Interviewer: How does a small helical binder grip a surface of beta strands where aromatic rings lie among polar side chains? It has to cover the rings without stranding their neighbours' hydrogen-bonding groups. The target is a CBM2 domain-containing protein from Actinomycetes.

Target sequence: MSLNSWNGGFVATVTVTAGSSGTNGWTVSMTLPSGATITNTWNAQASGTSGAVRFTNVSYNGRIAAGQSTQFGFQGTGSATGMTPSCTAS

Starting binder, 75 residues: SKYARLKAQILRALRKHPGAEKPLRITIEAQANLLSSREQVNDMLKNLDKLSKTYRGSRDRRLIDEVKRILKAAQ

This is the structural model for those sequences.
């Protein structure tokens, strides 16, 4: 995960890499720190804007060949300190 | 490639608008760097419409309008 943060805001880019079998759909779990709110998401669907958020693939990037990657991103307000992604292929 | 040219056009637009708000410029650059399909161009246009409700300054709107023109030309 790449994170660009400043006073009062952040932009993050997350790379989803398929394992040796590839994937057909993906979910990335993340817990946002208190006070952080997502305002925009691209290349993924966000389950919410704060707290525990899941990012799922969109129609065009869920199938990833073995060893290949896709990327999604989001922008928010607040502090990005302590954000830690978890990835689950589905 | 078509999307590499599209990215280059957007990055040039960002350099032409240094007075736009930093969060707006960073968000546009991040989205432009990921453009690889027509669906992503359409999604970026929707996100720019949303950003225009938050970033209403004249410098912000000029940047948003230029990037929208670039994306619409590539649709």
């Amino acid at each position: 995960m790449s994170l660009n943060s400043w006073n009062g805001g952040f932009v993050a880019t997350v790379t989803v890499t398929a394992g040796s079998s590839g994937t057909n759909g993906w979910t990335v779990s993340m817990t946002l720190p208190s006070g952080a709110t997502i305002t925009n998401t691209w290349n993924a669907q966000a389950s919410g804007t704060s707290g525990a958020v899941r990012f799922t693939n969109v129609s065009y990037n869920g199938r990833i060949a073995a060893g290949q990657s896709t990327q999604f991103g989001f922008q928010g307000t607040g502090s990005a300190t302590g954000m830690t992604p978890s990835c689950t292929a589905s | 490639s078509k999307y590499a040219r599209l990215k280059a056009q957007i990055l040039r637009a960002l350099r032409k608008h240094p007075g736009a708000e930093k969060p707006l410029r960073i968000t546009i650059e991040a989205q432009a760097n990921l453009l690889s399909s027509r669906e992503q161009v359409n999604d970026m246009l929707k996100n720019l419409d949303k950003l225009s409700k938050t970033y209403r300054g004249s410098r912000d709107r000029r940047l948003i309008d230029e990037v929208k023109r670039i994306l619409k030309a590539a649709q």

Designer: The structures and binding changes here are a model's predictions, not observations. The binder's second helix lies across target Trp6, Val11, Thr13 and Trp42, while its third runs past target Asn40, Asn43 and Tyr60. Every mutation is in the binder.

Interviewer: The opening step puts glutamine in place of Asn47 and arginine in place of Thr54, both on the third helix.

Designer: Asn47 only grazes target Asn40, Thr41 and Trp42, and Thr54 has no lasting contact. The result is expected to be a stronger binder and becomes the current lead. Gln47 rests against Trp42 and hydrogen-bonds to Asn40 and the Thr41 backbone, while Arg54 bonds to target Thr39. Extra reach probably helps, though either mutation could be responsible.

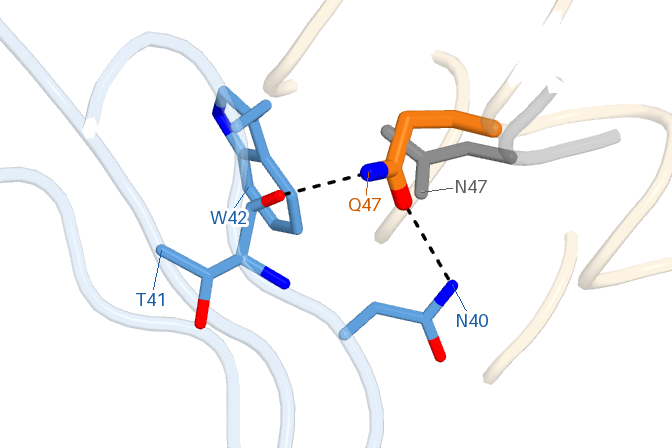
Glutamine in place of Asn47 beside target Asn40, Thr41 and Trp42, with the old side chain gray, the new orange and the target blue. Each close-up shows one of several predicted models, with close polar atoms joined by dashes; the text counts only contacts that most of the models share.

Interviewer: What about methionine in place of Gln31, on the second helix?

Designer: Gln31 lies against target Trp42. Predicted binding is about the same, so the lead stands. Methionine covers that ring too, suggesting the amide is dispensable.

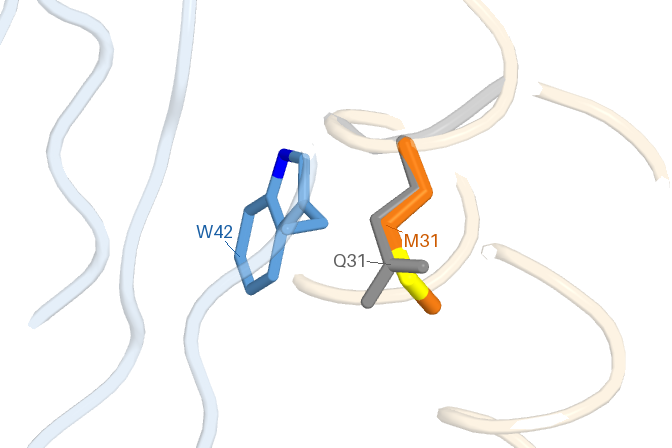
Methionine in place of Gln31, with target Trp42.

Interviewer: And phenylalanine in place of Gln47, with methionine in place of Arg54?

Designer: Those residues bond to target Asn40, Thr41 and Thr39. This is a poorer predicted binder. Phe47 merely touches Asn40, and Met54 finds no regular partner. Neither side chain can replace the lost hydrogen bonds, which may explain it.

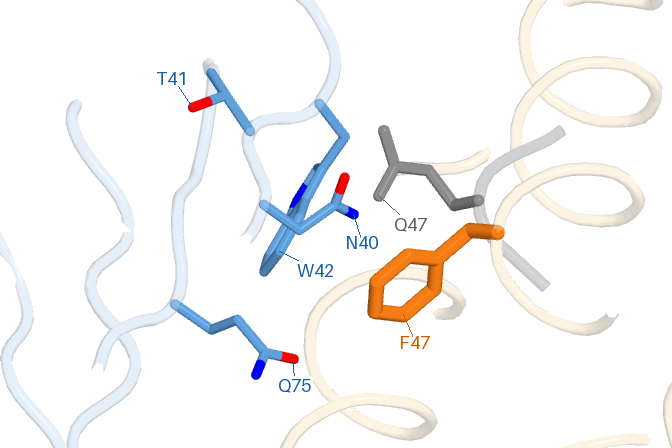
Phenylalanine in place of Gln47, with target Asn40, Thr41 and Trp42.

Interviewer: Next, glutamate in place of both Gln40 and Asp43?

Designer: Both touch target Tyr60, Asp43 through a hydrogen bond. The variant is predicted to bind more tightly and becomes the current lead. Glu40 stays against Tyr60, while Glu43 moves onto target Trp42, perhaps thanks to its added length. Their contributions can't be separated.

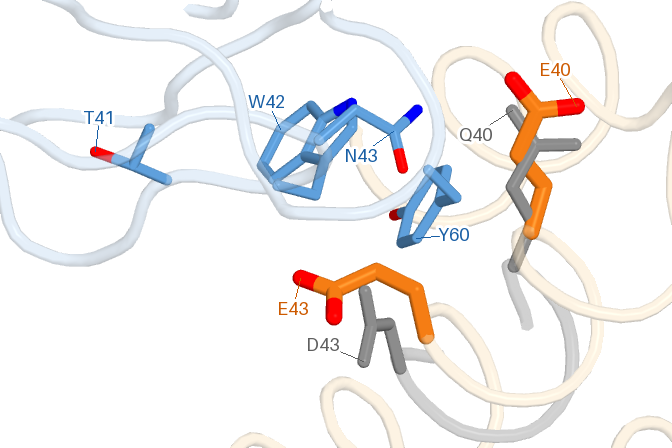
Glutamate in place of Gln40 and Asp43, with target Trp42, Asn43 and Tyr60.

Interviewer: Serine in place of Thr27, and histidine in place of Gln47?

Designer: Thr27 touches target Gln75, and Gln47 holds target Asn40, Thr41 and Trp42. The design is far less likely to bind, by the model. Yet Ser27 bonds to Gln75, and His47 keeps glutamine's contacts. Binder Arg54 and Tyr55 lose bonds to target Asn40 and Gln75, so the cost may lie nearby.

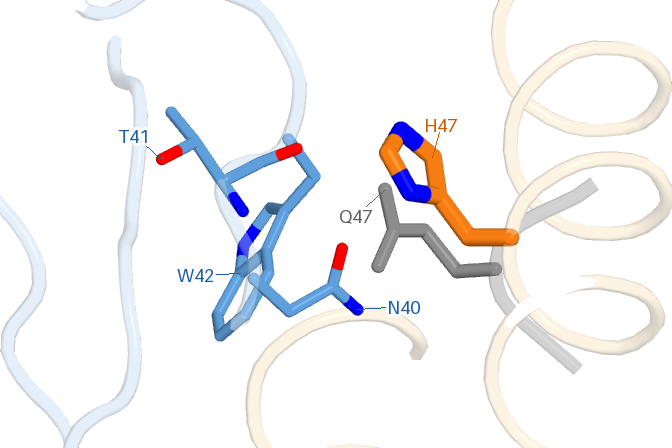
Histidine in place of Gln47, with target Asn40, Thr41 and Trp42.

Interviewer: What does isoleucine in place of both Ala30 and Gln31 do?

Designer: Ala30 skims target Val11, Thr13 and Trp42, and Gln31 meets Trp42. The pair is inferior by the score. Ile30 reaches target Asn4 and Val11, and Ile31 keeps Trp42, but binder Leu34 leaves target Phe72. The branched side chains may shift how the helix sits.

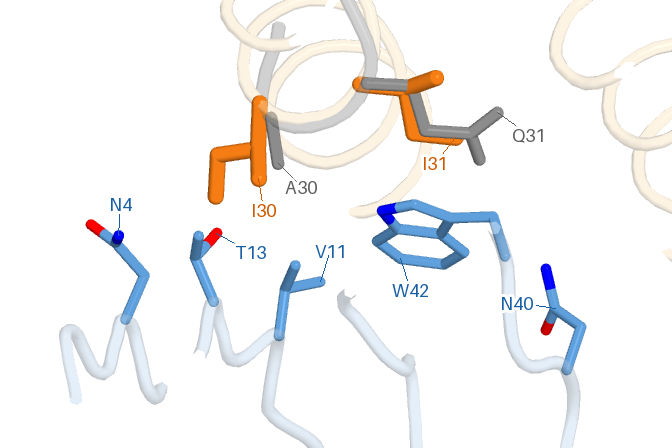
Isoleucine in place of Ala30 and Gln31, with target Asn4, Val11, Thr13 and Trp42.

Interviewer: Valine in place of Ile26, plus lysine in place of Glu43?

Designer: Ile26 covers target Asn4, Trp6 and Val11, and Glu43 lies on target Trp42. This is expected to be a much weaker binder. The model can't place it reliably, so blaming the shorter side chain or the reversed charge is guesswork.

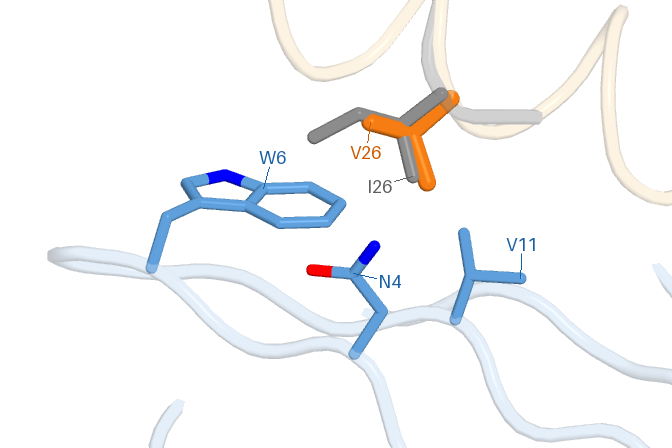
Valine in place of Ile26, with target Asn4, Trp6 and Val11.

Interviewer: At the same positions, leucine in place of Ile26 and serine in place of Glu43?

Designer: From those same starting contacts, the design is predicted to bind more weakly. Leu26 misses target Val11, and Ser43 leaves Trp42, only brushing target Asn43 and Tyr60. Both plausibly cover less hydrophobic surface.

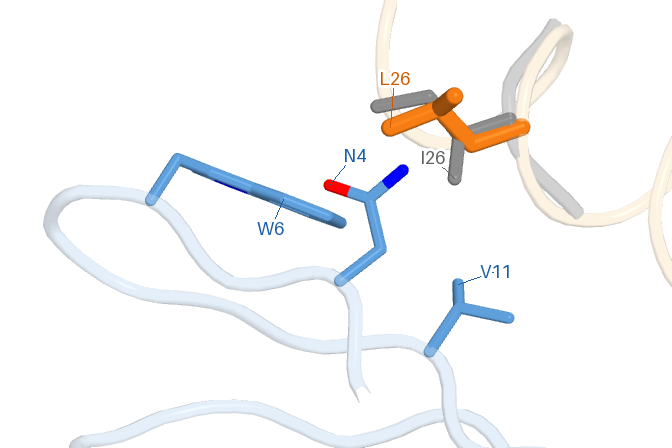
Leucine in place of Ile26, with target Asn4, Trp6 and Val11.

Interviewer: Leucine in place of Glu43, and lysine in place of Gln47?

Designer: Both originals touch target Trp42, and Gln47 also bonds to target Asn40 and Thr41. It is a far poorer predicted binder, with no dependable docked structure. Losing side chains that accept hydrogen bonds might matter, but there are no contacts to check.

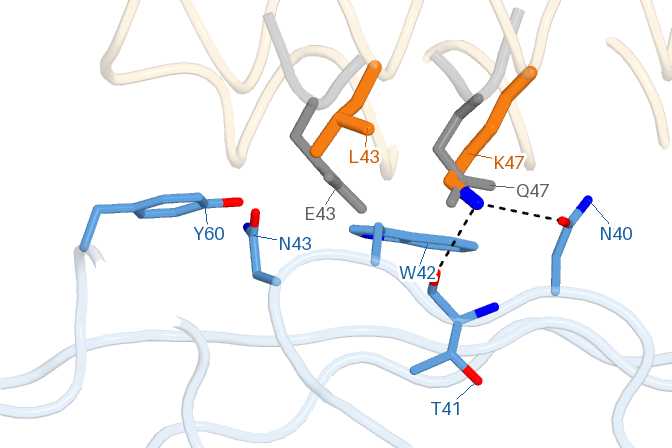
Leucine in place of Glu43 and lysine in place of Gln47, with target Asn40, Thr41, Trp42 and Asn43.

Interviewer: How about tyrosine in place of Leu51, on the third helix?

Designer: Leu51 sits at the fringe of target Asn40 and Gln75. By the model, the variant is less likely to bind. Tyr51 meets Asn40 and bonds to Gln75, but binder Tyr55 loses its Gln75 bond, and Arg54 its bond to the target Thr39 backbone. The ring seems to displace useful contacts.

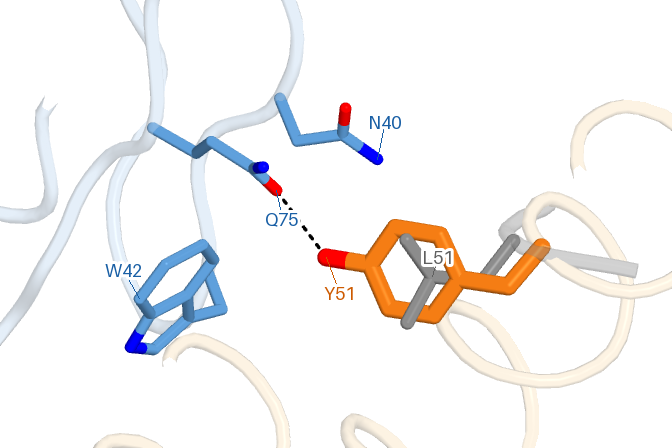
Tyrosine in place of Leu51, with target Asn40, Trp42 and Gln75.

Interviewer: And threonine in place of Glu40?

Designer: Glu40 leans on target Tyr60. This step is superior by the score and gives the current lead. Thr40 hardly reaches target Asn43 or Tyr60, but binder Thr27 regains target Trp42 and a bond to Gln75, while Arg54 loses its Thr39 backbone bond. A smaller residue may let the helices settle differently.

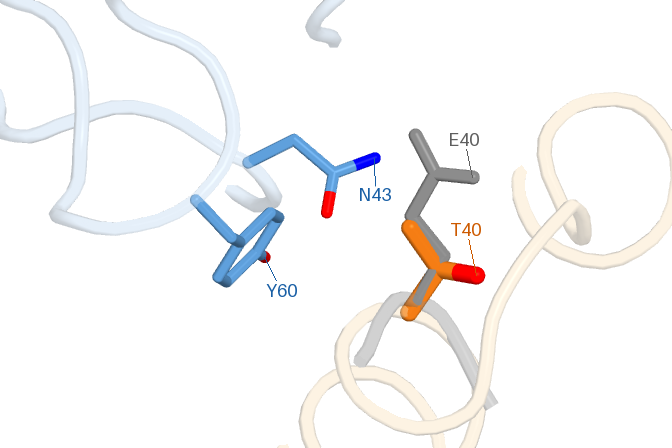
Threonine in place of Glu40, with target Asn43 and Tyr60.

Interviewer: Leucine in place of Ile26, now with alanine in place of Met44?

Designer: Ile26 spans target Asn4, Trp6 and Val11, while Met44 has no regular partner. A weaker binder is expected. Leu26 again misses Val11, hinting that isoleucine's shape fits better. Ala44 stays off the target but could affect the binder's own core.

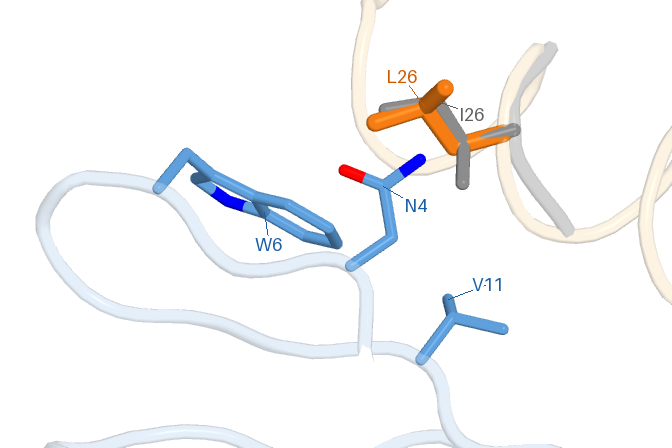
Leucine in place of Ile26, with target Asn4, Trp6 and Val11.

Interviewer: Methionine in place of Leu34, and isoleucine in place of Lys50?

Designer: Leu34 covers target Thr13, Gln71 and Phe72, and Lys50 has no steady contact in this lead. The score hardly moves, so the lead stays. Met34 adds target Trp42 and Ile50 grazes target Asn40, with no apparent benefit.

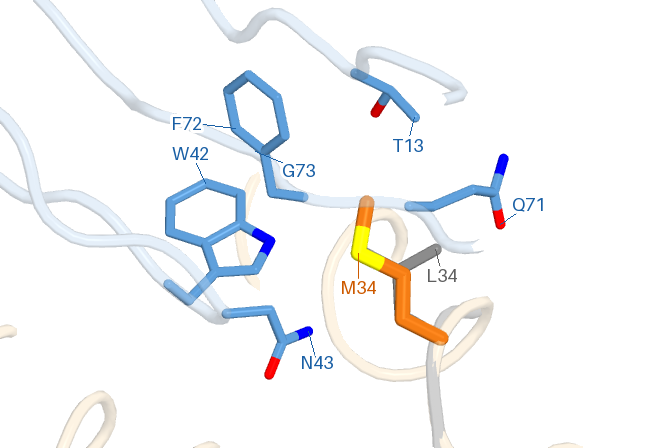
Methionine in place of Leu34, with target Thr13, Trp42, Gln71 and Phe72.

Interviewer: What does tyrosine in place of Leu51 do in this lead?

Designer: Leu51 still just skims target Asn40 and Gln75. The design is predicted to bind much more weakly. Tyr51 again takes Gln75 as Tyr55 loses it, suggesting competition. Binder Arg54 also loses its bond to target Thr39, and Thr27 leaves target Trp42.

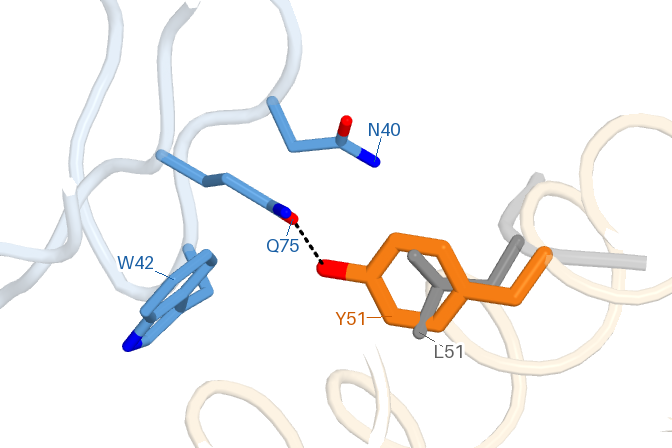
Tyrosine in place of Leu51, with target Asn40, Trp42 and Gln75.

Interviewer: Valine in place of Thr40, with arginine in place of Gln47?

Designer: Thr40 is only near target Asn43 and Tyr60, while Gln47 engages target Asn40, Thr41 and Trp42. The combination is far inferior by the score. Val40 touches Tyr60 and Arg47 reproduces glutamine's contacts, so those don't explain it. Binder Thr27 leaving Trp42, and Arg54 losing its bond to target Thr39, may contribute.

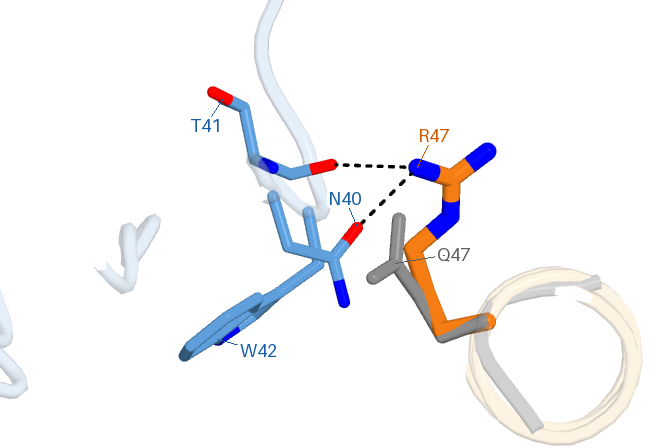
Arginine in place of Gln47, with target Asn40, Thr41 and Trp42.

Interviewer: Lysine in place of Gln31, and leucine in place of Glu43?

Designer: Both originals flank target Trp42, and Glu43 now bonds to the target Asn43 backbone. Binding is far less likely, by the model, which settles on no trustworthy arrangement. Leucine couldn't make that bond, though a positive charge beside the ring may also be responsible.

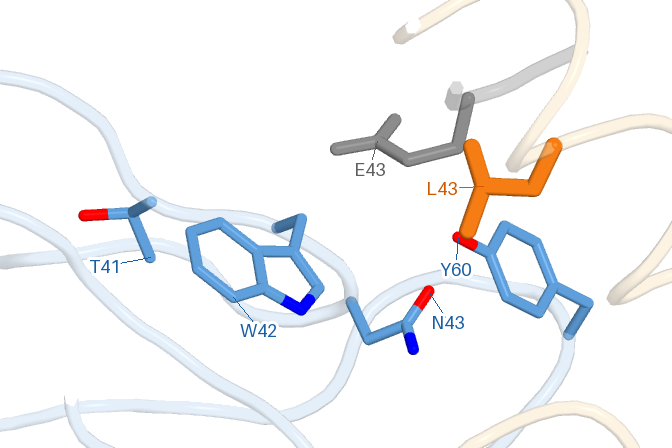
Leucine in place of Glu43, with target Trp42, Asn43 and Tyr60.

Interviewer: Asparagine in place of Tyr55, in the loop after the third helix?

Designer: Tyr55 hydrogen-bonds to target Gln75. The mutation makes a poorer predicted binder. Asn55 appears too short to reach, and binder Arg54 also loses its bond to target Thr39.

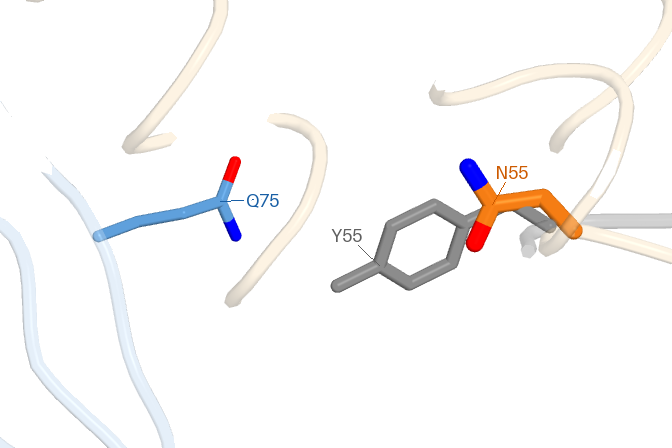
Asparagine in place of Tyr55, with target Gln75.

Interviewer: Arginine in place of Lys50, and lysine in place of Arg54?

Designer: Lys50 has no firm partner, whereas Arg54 bonds to target Thr39. The swap is expected to be a weaker binder. Arg50 only brushes target Asn40 and Thr41, and Lys54 does likewise at Thr39 and Gln75. Keeping the charge apparently isn't enough.

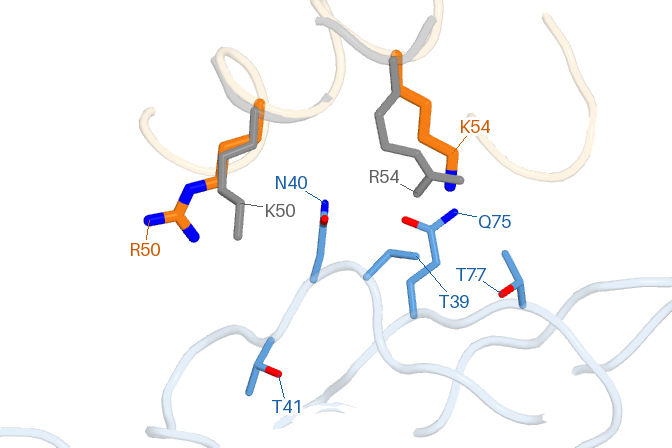
Arginine in place of Lys50 and lysine in place of Arg54, with target Thr39, Asn40, Thr41 and Gln75.

Interviewer: And asparagine in place of Arg54?

Designer: Arg54 both lies against target Thr39 and bonds to it. This variant is predicted to bind more weakly. Asn54 makes no lasting contact, and binder Tyr55 loses target Gln75. This mutation comes alone, so it supports a role for arginine's long, hydrogen-bonding side chain.

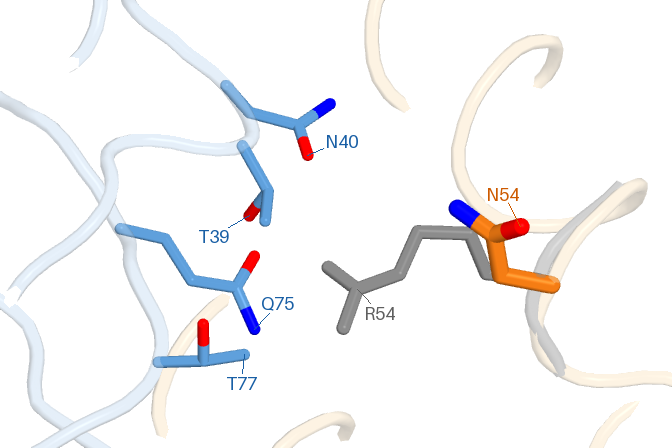
Asparagine in place of Arg54, with target Thr39, Asn40 and Gln75.

Interviewer: Which design comes out best overall?

Designer: The lead carrying Thr40, Glu43, Gln47 and Arg54. It is a far better predicted binder than the start, with a confidently modelled interface.

Final binder: SKYARLKAQILRALRKHPGAEKPLRITIEAQANLLSSRETVNEMLKQLDKLSKRYRGSRDRRLIDEVKRILKAAQ

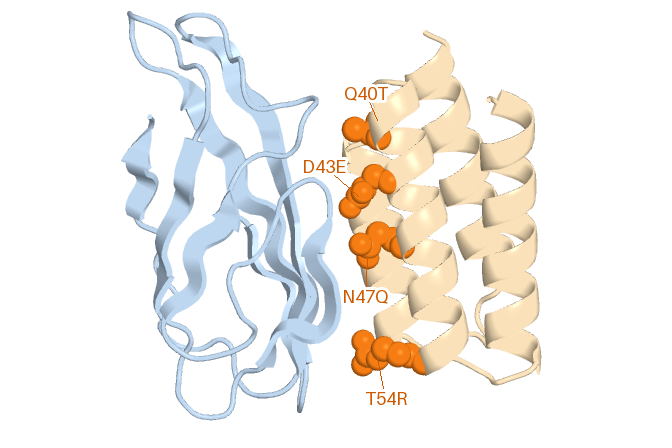
The whole final complex, with the target pale blue, the binder pale orange and side chains that differ from the start as orange spheres.

Interviewer: So what does this target want from a binder?

Designer: The predictions favor hydrophobic cover from the second helix: Pro23 and Ile26 over target Trp6, Ile26 also reaching Val11, and leucine or methionine at 34 over target Thr13 and Phe72. Thr27 and Gln31 meet target Trp42, and methionine also serves at 31.

Beyond that helix, they favor long polar side chains: Glu43 and Gln47 lying on Trp42 while bonding to the target's backbone, Arg54 reaching target Thr39, and Tyr55 reaching target Gln75. Glu39 touches target Tyr60, and binder position 40 does best with threonine.

They argue against tyrosine at 51 and asparagine at 54 or 55. Replacing Ile26, Glu43 or Gln47 also looks unwise, though that evidence comes from paired mutations. A new contact is a poor trade when it displaces a neighbour's hydrogen bond.